Mutating an antibody Fv against a fungal Kre9/Knh1-like domain

The surface this antibody covered was made mostly of beta strands, with exposed hydrophobic and aromatic side chains bordered by polar and acidic ones. It belongs to a yeast cell wall synthesis Kre9/Knh1-like N-terminal domain-containing protein from Botryosphaeriaceae. All structures here were modelled and all binding effects were predicted from those models, so nothing was measured.

Target sequence: MLVTKNFLLATLSAGLAAVARADDGPTANAVRVPGLHDIVPVGSPYEIKWDLTPFQGGTVSLTLLKGPSTNAVPYLSIVNGTENDGSYMWTPPTSIPDSNGDTGYGIMLVIDQNGAYQYTTQFGISNSQ

Starting Fv: VH: QVQLQESGPGLVAPSQSLSITCTVSGFSLARSHINWVRQPPGKGLEWLGMIYSPDLIAYNSALKSRLSISKDNSKSQVFLKMNSLHTDDTARYYCARFRGGGLDYWGQGTTLTVSS VL: DIVLTQSPASLSASVGETVTITCRASGNINGNLAWYQQKQGKSPQLLVYYASNLADGVPSRFSGSGSGTQYSLKINSLQPEDFGSYYCQHSYIIPWTFGGGTKLEIK

In silico complex, binder last:
């Protein structure tokens, strides 16, 4: 679950101290799955889930972030412009590096129509290859 | 109406640093994916990097040791800085907004010439 | 890094003809491909996003298709305003890259 979903943003906001602090912050729909310390295996369908409020309708884009909560960066696009219906079935590519644990990855959700965004908490990706 | 406009120094000597400003209007910069793209004279487009939030930034891998992207939402401005310029950095520099799978609005570009 | 190879690098065609430009990716980009038109001296303009969706205001004579590593832009019934350069671009994995471009000239 998204027990500490604002933790990733709070870490990024600490980095904002060196740059302008006028960012609106993460105001988009909460991403519930993956939750904190979940482990997502590559190569198999996995359901990403998010709330349908506060922003309803339209489309969302999901981006995989890579790195620790203090320095996560965009890594790859999961999907651009999927229906905002609270669910997307993702088969993580087998090229995604193993996280070696239950952190090291996050997902950013963007509401395409207005640009509002939200993050998951940190989770891991397992890749035995 | 959505608008982006680049401004920069025009002419810079080699080994110096570049600073280009992208000023936006007609949309929320705080909720926008801004990208930098350059085009050398007579050549194709090269992606330089993108910024979504002050801590969520990605760079062209070949250039990232020399690049810095930042933004000031209160001024509706995005900044591109590049160090250690060489003549190969001569190009037209664009900022562009990414939304919904494409770079849907572009500035008119500003030309940088790196010449001794 | 994913390399996008556009074919052809240039072509000549007459008004009224149909042309197809291709973009081959060195790895799967999962439909995360956009097409841009750039007229000489102007900024690029978005034509197609997510492989097959036309951007607002783009004439229906343009169409995009493809998946995986193979993508195409088709222009039916060429008009005088269609001559210029065309670029593909992926937004799948960092870093993002553009294809080398295709110059479409009037015959």
């Amino acid at each position: 679950m998204l027990v500490t979903k604002n933790f990733l943003l709070a870490t990024l906001s600490a980095g904002l101290a060196a740059v302008a602090r006028a960012d609106d912050g993460p105001t988009a729909n909460a991403v519930r799955v993956p939750g904190l310390h979940d482990i997502v295996p590559v190569g198999s369908p996995y359901e990403i889930k998010w709330d349908l409020t506060p922003f309803q309708g339209g489309t969302v884009s999901l981006t995989l972030l890579k790195g620790p909560s203090t320095n996560a960066v965009p890594y790859l696009s999961i999907v651009n412009g999927t229906e905002n219906d609270g669910s997307y079935m993702w088969t993580p590519p087998t090229s995604i590096p193993d996280s070696n644990g239950d952190t090291g990855y996050g997902i950013m959700l963007v509401i395409d129509q207005n640009g509002a965004y939200q993050y998951t908490t940190q989770f891991g990706i397992s890749n035995s290859q | 109406q959505v608008q982006l406009q680049e401004s920069g120094p025009g002419l810079v000597a080699p080994s110096q640093s570049l600073s280009i400003t992208c000023t936006v209007s007609g949309f929320s910069l705080a909720r926008s994916h801004i990208n930098w793209v350059r085009q050398p004279p007579g050549k194709g487009l090269e992606w330089l990097g993108m910024i979504y939030s002050p801590d969520l930034i990605a760079y062209n891998s070949a250039l990232k040791s020399r690049l810095s992207i930042s933004k000031d939402n209160s001024k509706s401005q995005v900044f591109l800085k590049m160090n250690s310029l060489h003549t190969d950095d001569t190009a037209r520099y664009y900022c562009a907004r990414f939304r919904g799978g494409g770079l849907d609005y572009w500035g008119q570009g500003t030309t940088l010439t790196v010449s001794s | 890094d994913i390399v996008l190879t556009q074919s052809p690098a240039s072509l000549s065609a007459s008004v009224g003809e149909t042309v197809t430009i291709t973009c081959r990716a060195s790895g799967n980009i999962n439909g995360n491909l956009a097409w841009y038109q750039q007229k000489q001296g102007k900024s690029p303009q978005l034509l197609v996003y997510y492989a097959s969706n036309l951007a607002d205001g783009v004439p229906s004579r343009f169409s995009g298709s493809g998946s995986g590593t193979q993508y195409s832009l088709k222009i039916n019934s060429l008009q005088p305003e269609d001559f210029g350069s065309y670029y593909c671009q992926h937004s799948y994995i960092i870093p993002w890259t553009f294809g080398g471009g295709t110059k479409l000239e009037i015959k």

HC and LC mark the antibody's heavy and light chains, and unprefixed residues belong to the target. Numbering is sequential along each chain, not Kabat. Each variant was made from, and compared with, the best design up to that point, called the baseline.

HC p.Ile57Trp/LC p.Tyr92Val gave a large predicted loss. HC Ile57 in CDR-H2 had only grazed Val73 and Pro74, while LC Tyr92 in CDR-L3 had rested on Ser77 and shared a backbone hydrogen bond with it. The variant could not be placed reliably, so crowding by tryptophan and lost tyrosine packing both remained possible causes.

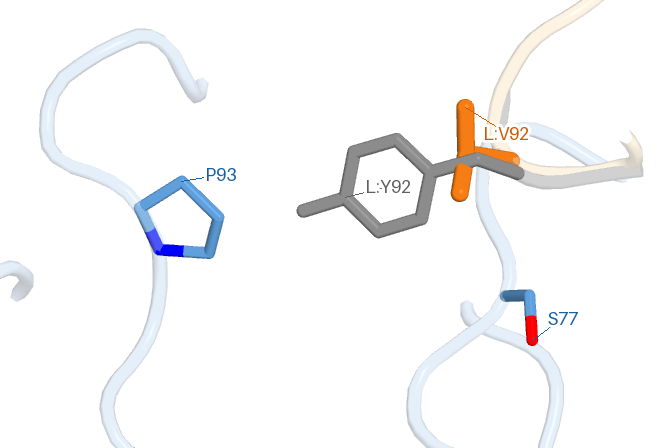
LC p.Tyr92Val is overlaid on the earlier pose near Ser77 and Pro93, with the old side chain gray, the new one orange and target residues blue. The close-ups each come from a single predicted structure, whose polar contacts are dashed; the text counts only contacts that most of the models share.

HC p.Tyr52Arg/p.Pro54Met, both in CDR-H2, was predicted to bind far worse. HC Tyr52 had lain against Met108 and Tyr117 and hydrogen bonded to the Gly115 backbone, whereas HC Pro54 had no steady partner. No dependable pose emerged, but trading a ring for a flexible, charged chain plausibly suited this hydrophobic patch badly.

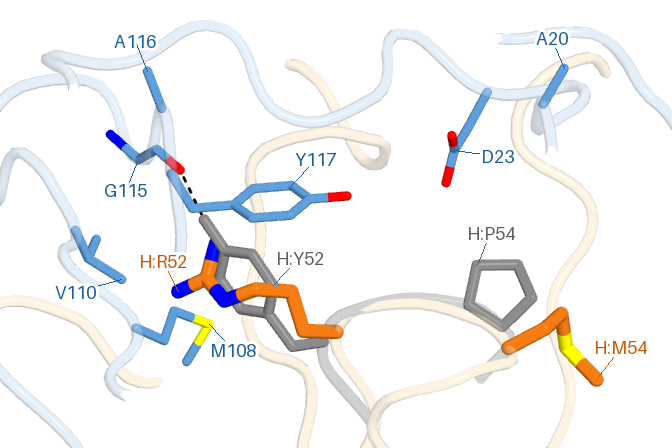
HC p.Tyr52Arg/p.Pro54Met is shown near Met108, Gly115 and Tyr117.

HC p.Pro54Asn/p.Asp55Leu left predicted binding about unchanged, and the baseline stayed. In a shifted pose, HC Asn54 met Tyr117 and hydrogen bonded to Tyr119, and HC Leu55 reached Ala20, where the aspartate had only brushed Ala72. Losses elsewhere, including the hydrogen bond from LC Asn32 to Ser77, may have offset these additions.

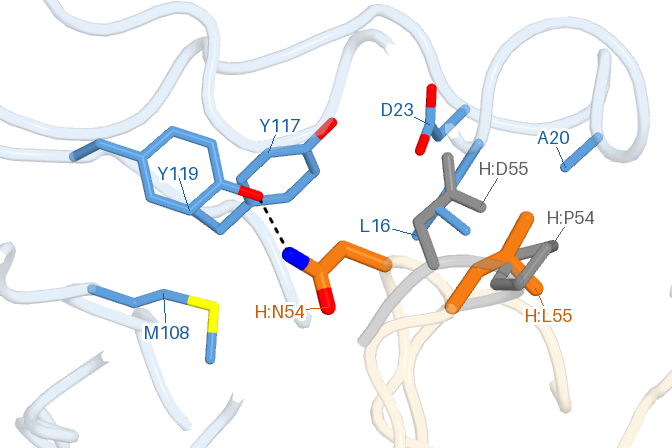
HC p.Pro54Asn/p.Asp55Leu is shown near Ala20, Tyr117 and Tyr119, with the old binder overlaid on the new pose.

HC p.Pro54Lys/p.Phe98Ile was a much poorer predicted binder, with no trustworthy pose. HC Pro54 had lacked steady contacts and HC Phe98 in CDR-H3 had hardly touched Asn80, so contacts did not explain the result.

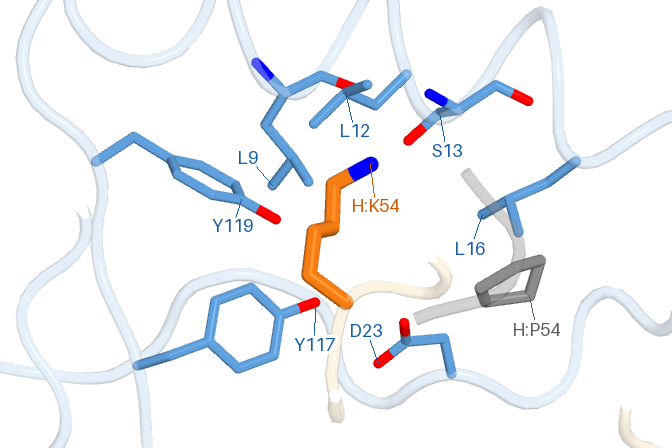
HC p.Pro54Lys is overlaid on the earlier pose near Asp23, Tyr117 and Tyr119.

HC p.Tyr52Ser/p.Arg99Asp/p.Gly101Pro brought a large predicted loss, and its placement was uncertain. Serine removed the ring that had covered Met108 and Tyr117. In CDR-H3, aspartate put a negative charge where HC Arg99 had skimmed Asp112, and proline restricted the backbone near Asn80. Any of these could have been responsible.

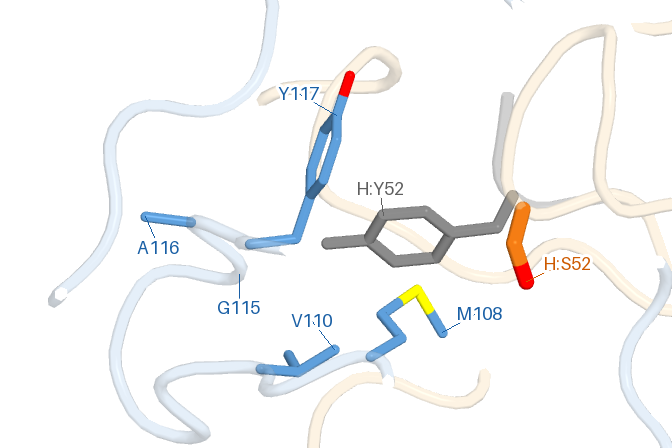
HC p.Tyr52Ser is overlaid on the earlier pose beside Met108, Gly115 and Tyr117.

HC p.Pro54Asp/p.Asp55Glu/p.Ile57Leu was predicted to bind worse. HC Asp54 gained contact with Tyr117 and a hydrogen bond to Tyr119, while HC Glu55 and HC Leu57 stayed as peripheral as their predecessors. Across the interface, LC Ile94 lost its packing on Tyr75, which may have outweighed the new contacts.

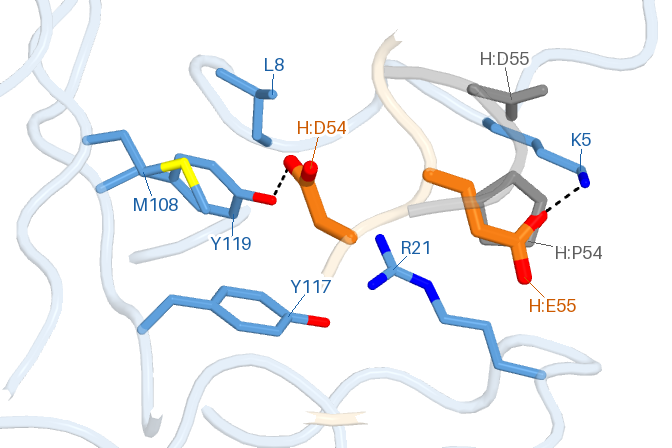
HC p.Pro54Asp/p.Asp55Glu is shown near Lys5, Tyr117 and Tyr119, with the old binder overlaid on the new pose.

HC p.Tyr52His/p.Gly100Leu produced a predicted gain and became the baseline. HC His52 kept a ring on Met108 but gave up Tyr117 and the Gly115 hydrogen bond, and HC Pro54 now settled against Tyr117. In CDR-H3, HC Leu100 reached Asp112, where glycine had made no steady contact. That added surface may have helped, although the mutations were not tested separately.

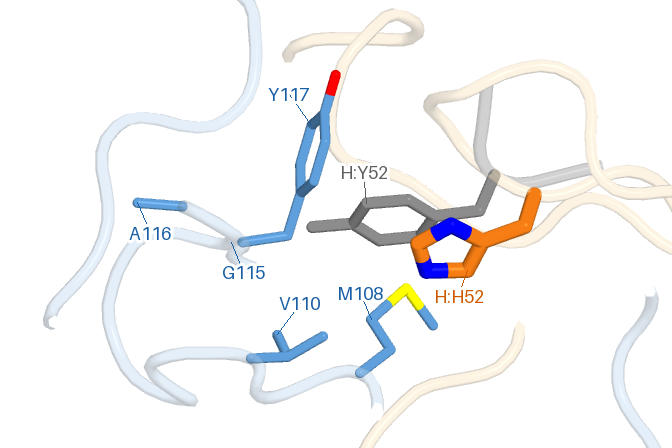
HC p.Tyr52His is shown beside Met108, Gly115 and Tyr117.

With HC p.Arg31Ser/p.Gly101Lys, the predicted loss was large. HC Arg31 in CDR-H1 had formed a salt bridge with Asp24, hydrogen bonded to the Asn114 backbone and lain along Gly115 and Ala116. The short serine kept only Gly115, and HC Lys101 found no partner. Losing arginine's reach and charge seemed the likelier cause.

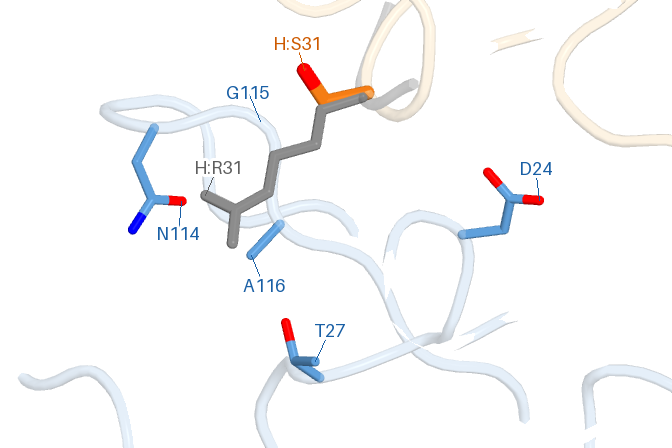
HC p.Arg31Ser is shown near Asp24, Asn114, Gly115 and Ala116.

HC p.Pro54Ile/LC p.Asn32Gln was predicted to bind much worse and yielded no credible complex. HC Pro54 had by then been resting on Tyr117 and Tyr119, and LC Asn32 in CDR-L1 had hydrogen bonded to Ser77 and Asn80. Glutamine's extra methylene could have misplaced the amide, or isoleucine could have reshaped CDR-H2.

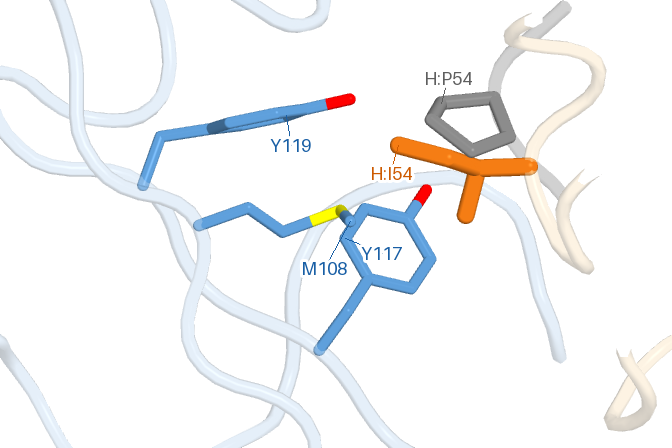
HC p.Pro54Ile is shown near Met108, Tyr117 and Tyr119.

HC p.His33Trp/p.Arg99Phe was a better predicted binder, and both mutations were carried forward. HC His33 in CDR-H1 had scarcely reached Met108, but the larger indole covered both Met108 and Pro74, a good match for these nonpolar side chains. HC Phe99 packed against Asp112, which arginine had merely skimmed, and LC Tyr92 picked up Leu76. The pair appeared to improve the fit, even with a positive charge removed near an aspartate.

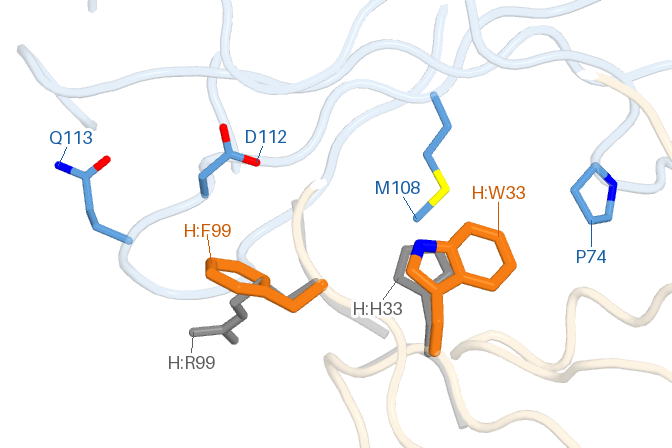
HC p.His33Trp/p.Arg99Phe is shown with Pro74, Met108 and Asp112.

HC p.Met50Phe/p.Pro54Tyr led to a large predicted loss. HC Phe50 in CDR-H2 still touched Pro74, as methionine had, but HC Tyr54 left Tyr117 and Tyr119 and only brushed Arg21 and Ala22. HC Trp33 and HC Ala58 came off Pro74, and HC His52 off Met108, suggesting that the added bulk disturbed neighboring packing.

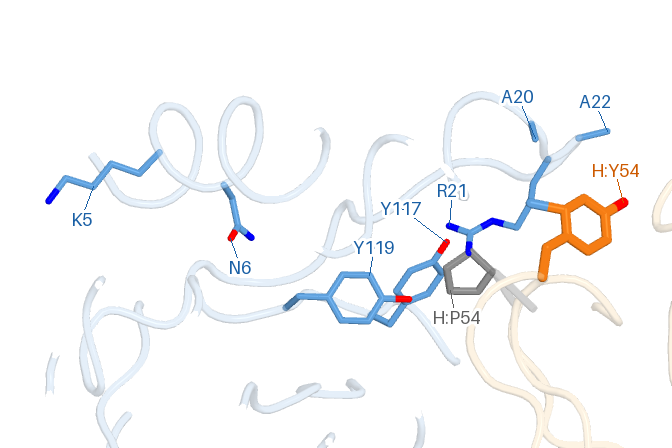
HC p.Pro54Tyr is shown near Arg21, Ala22, Tyr117 and Tyr119.

HC p.Arg31Phe/p.Trp33Gln/LC p.Tyr92Gly was a far poorer predicted binder. It removed the arginine that bonded to the Asn114 backbone, the indole over Pro74 and Met108, and the tyrosine against Leu76 and Ser77. With no reliable pose, the damage could not be divided among them.

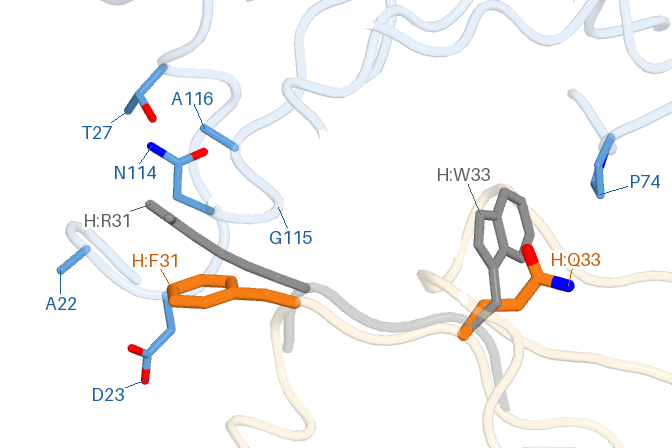
HC p.Arg31Phe/p.Trp33Gln is overlaid on the earlier pose near Pro74, Asn114, Gly115 and Ala116.

HC p.Arg31Ser/p.Leu100Gly was predicted to bind far worse, and the model could not settle on a pose. Serine lacked arginine's reach along Asn114, Gly115 and Ala116, and glycine left no side chain for Asp112. The starting Fv had managed with HC Gly100, which cast some suspicion on the serine.

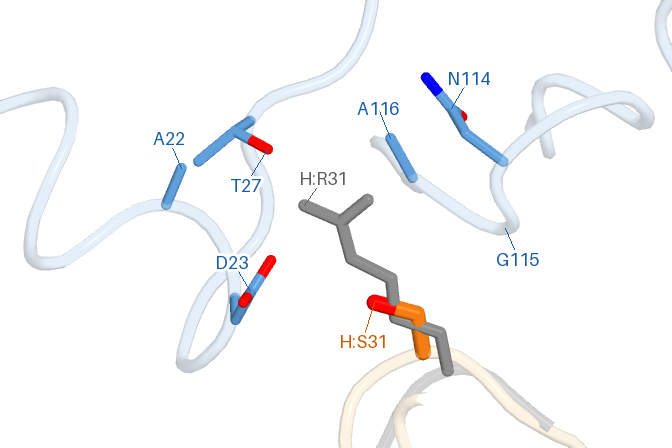
HC p.Arg31Ser is shown near Asn114, Gly115 and Ala116.

LC p.Ile93Gln/p.Ile94Ser in CDR-L3 gave a predicted loss. LC Gln93 kept Leu76 but lost Tyr75. LC Ser94 retained isoleucine's packing and backbone hydrogen bond with Tyr75 and added a bond to the Pro74 backbone. Extra hydrogen bonding apparently did not make up for reduced hydrophobic cover on this strand.

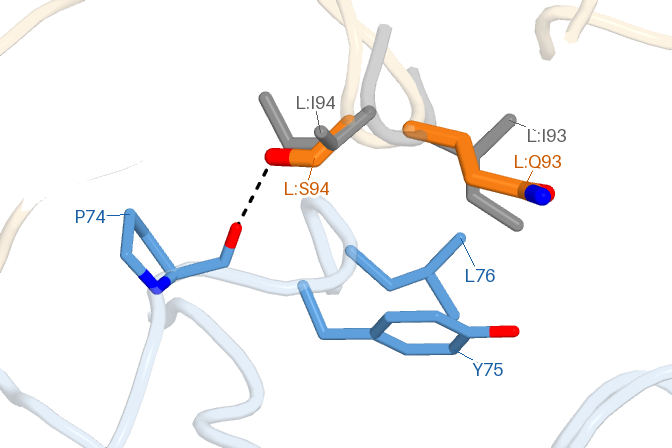
LC p.Ile93Gln/p.Ile94Ser is shown along Pro74, Tyr75 and Leu76.

HC p.His52Phe/p.Leu100Val/LC p.Tyr50Trp was predicted to bind better and became the baseline. HC Phe52 covered Met108 and Tyr117, as histidine had in the preceding baseline, but with a less polar ring, and HC Val100 stayed on Asp112. In CDR-L2, LC Trp50 spread across Asn80, Gly81 and Asp112, where tyrosine had met only Asn80. The pose shifted, bringing HC Ser28 and HC Ala30 to Asp24 and moving HC Arg31 from Gly115 and Ala116 to Tyr117. Broader aromatic cover may have contributed, but no mutation was isolated.

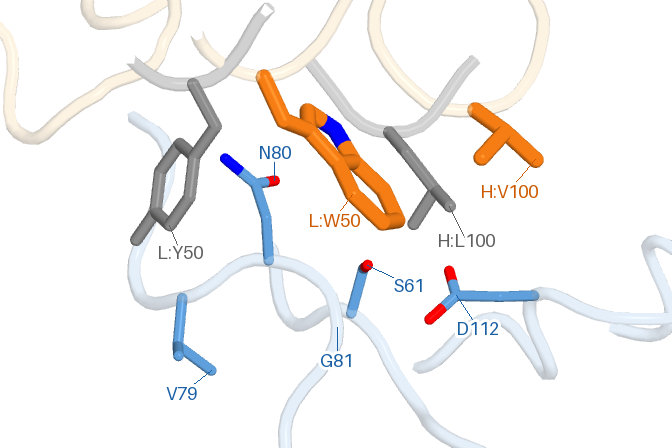
LC p.Tyr50Trp/HC p.Leu100Val is shown with Asn80, Gly81 and Asp112.

That variant was the best overall, a far better predicted binder than the starting Fv, with a confidently modelled interface. Relative to the start, it carried HC p.His33Trp/p.Tyr52Phe/p.Arg99Phe/p.Gly100Val/LC p.Tyr50Trp.

Final Fv: VH: QVQLQESGPGLVAPSQSLSITCTVSGFSLARSWINWVRQPPGKGLEWLGMIFSPDLIAYNSALKSRLSISKDNSKSQVFLKMNSLHTDDTARYYCARFFVGGLDYWGQGTTLTVSS VL: DIVLTQSPASLSASVGETVTITCRASGNINGNLAWYQQKQGKSPQLLVYWASNLADGVPSRFSGSGSGTQYSLKINSLQPEDFGSYYCQHSYIIPWTFGGGTKLEIK

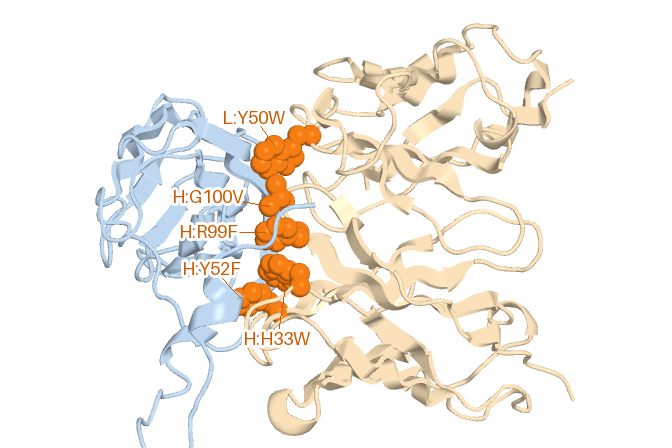
The final complex is shown with the target pale blue, the binder pale orange and side chains that differ from the start as orange spheres.

The predictions favored hydrophobic cover over Pro74, Met108 and Tyr117, supplied by tryptophan at HC 33, a ring at HC 52, and HC Met50 and HC Leu56 alongside. On the Tyr75 to Ser77 strand, they favored LC Tyr92, LC Ile93 and LC Ile94, combining nonpolar packing with backbone hydrogen bonds. Around Asn80 and Asp112, the preferred designs kept the short amide of LC Asn32 and added tryptophan at LC 50 and an aliphatic side chain at HC 100. Near Asp23 and Asp24, they kept the long, positive HC Arg31.

The changes to avoid, going by the predictions, were replacing HC Arg31, removing the ring at HC 52, shrinking LC Tyr92, making the CDR-L3 isoleucines polar, and adding bulk at HC 50 and HC 54 together. No variant replacing HC Pro54 improved on its baseline. Since mutations always came in combination, these preferences remained inferences about individual positions.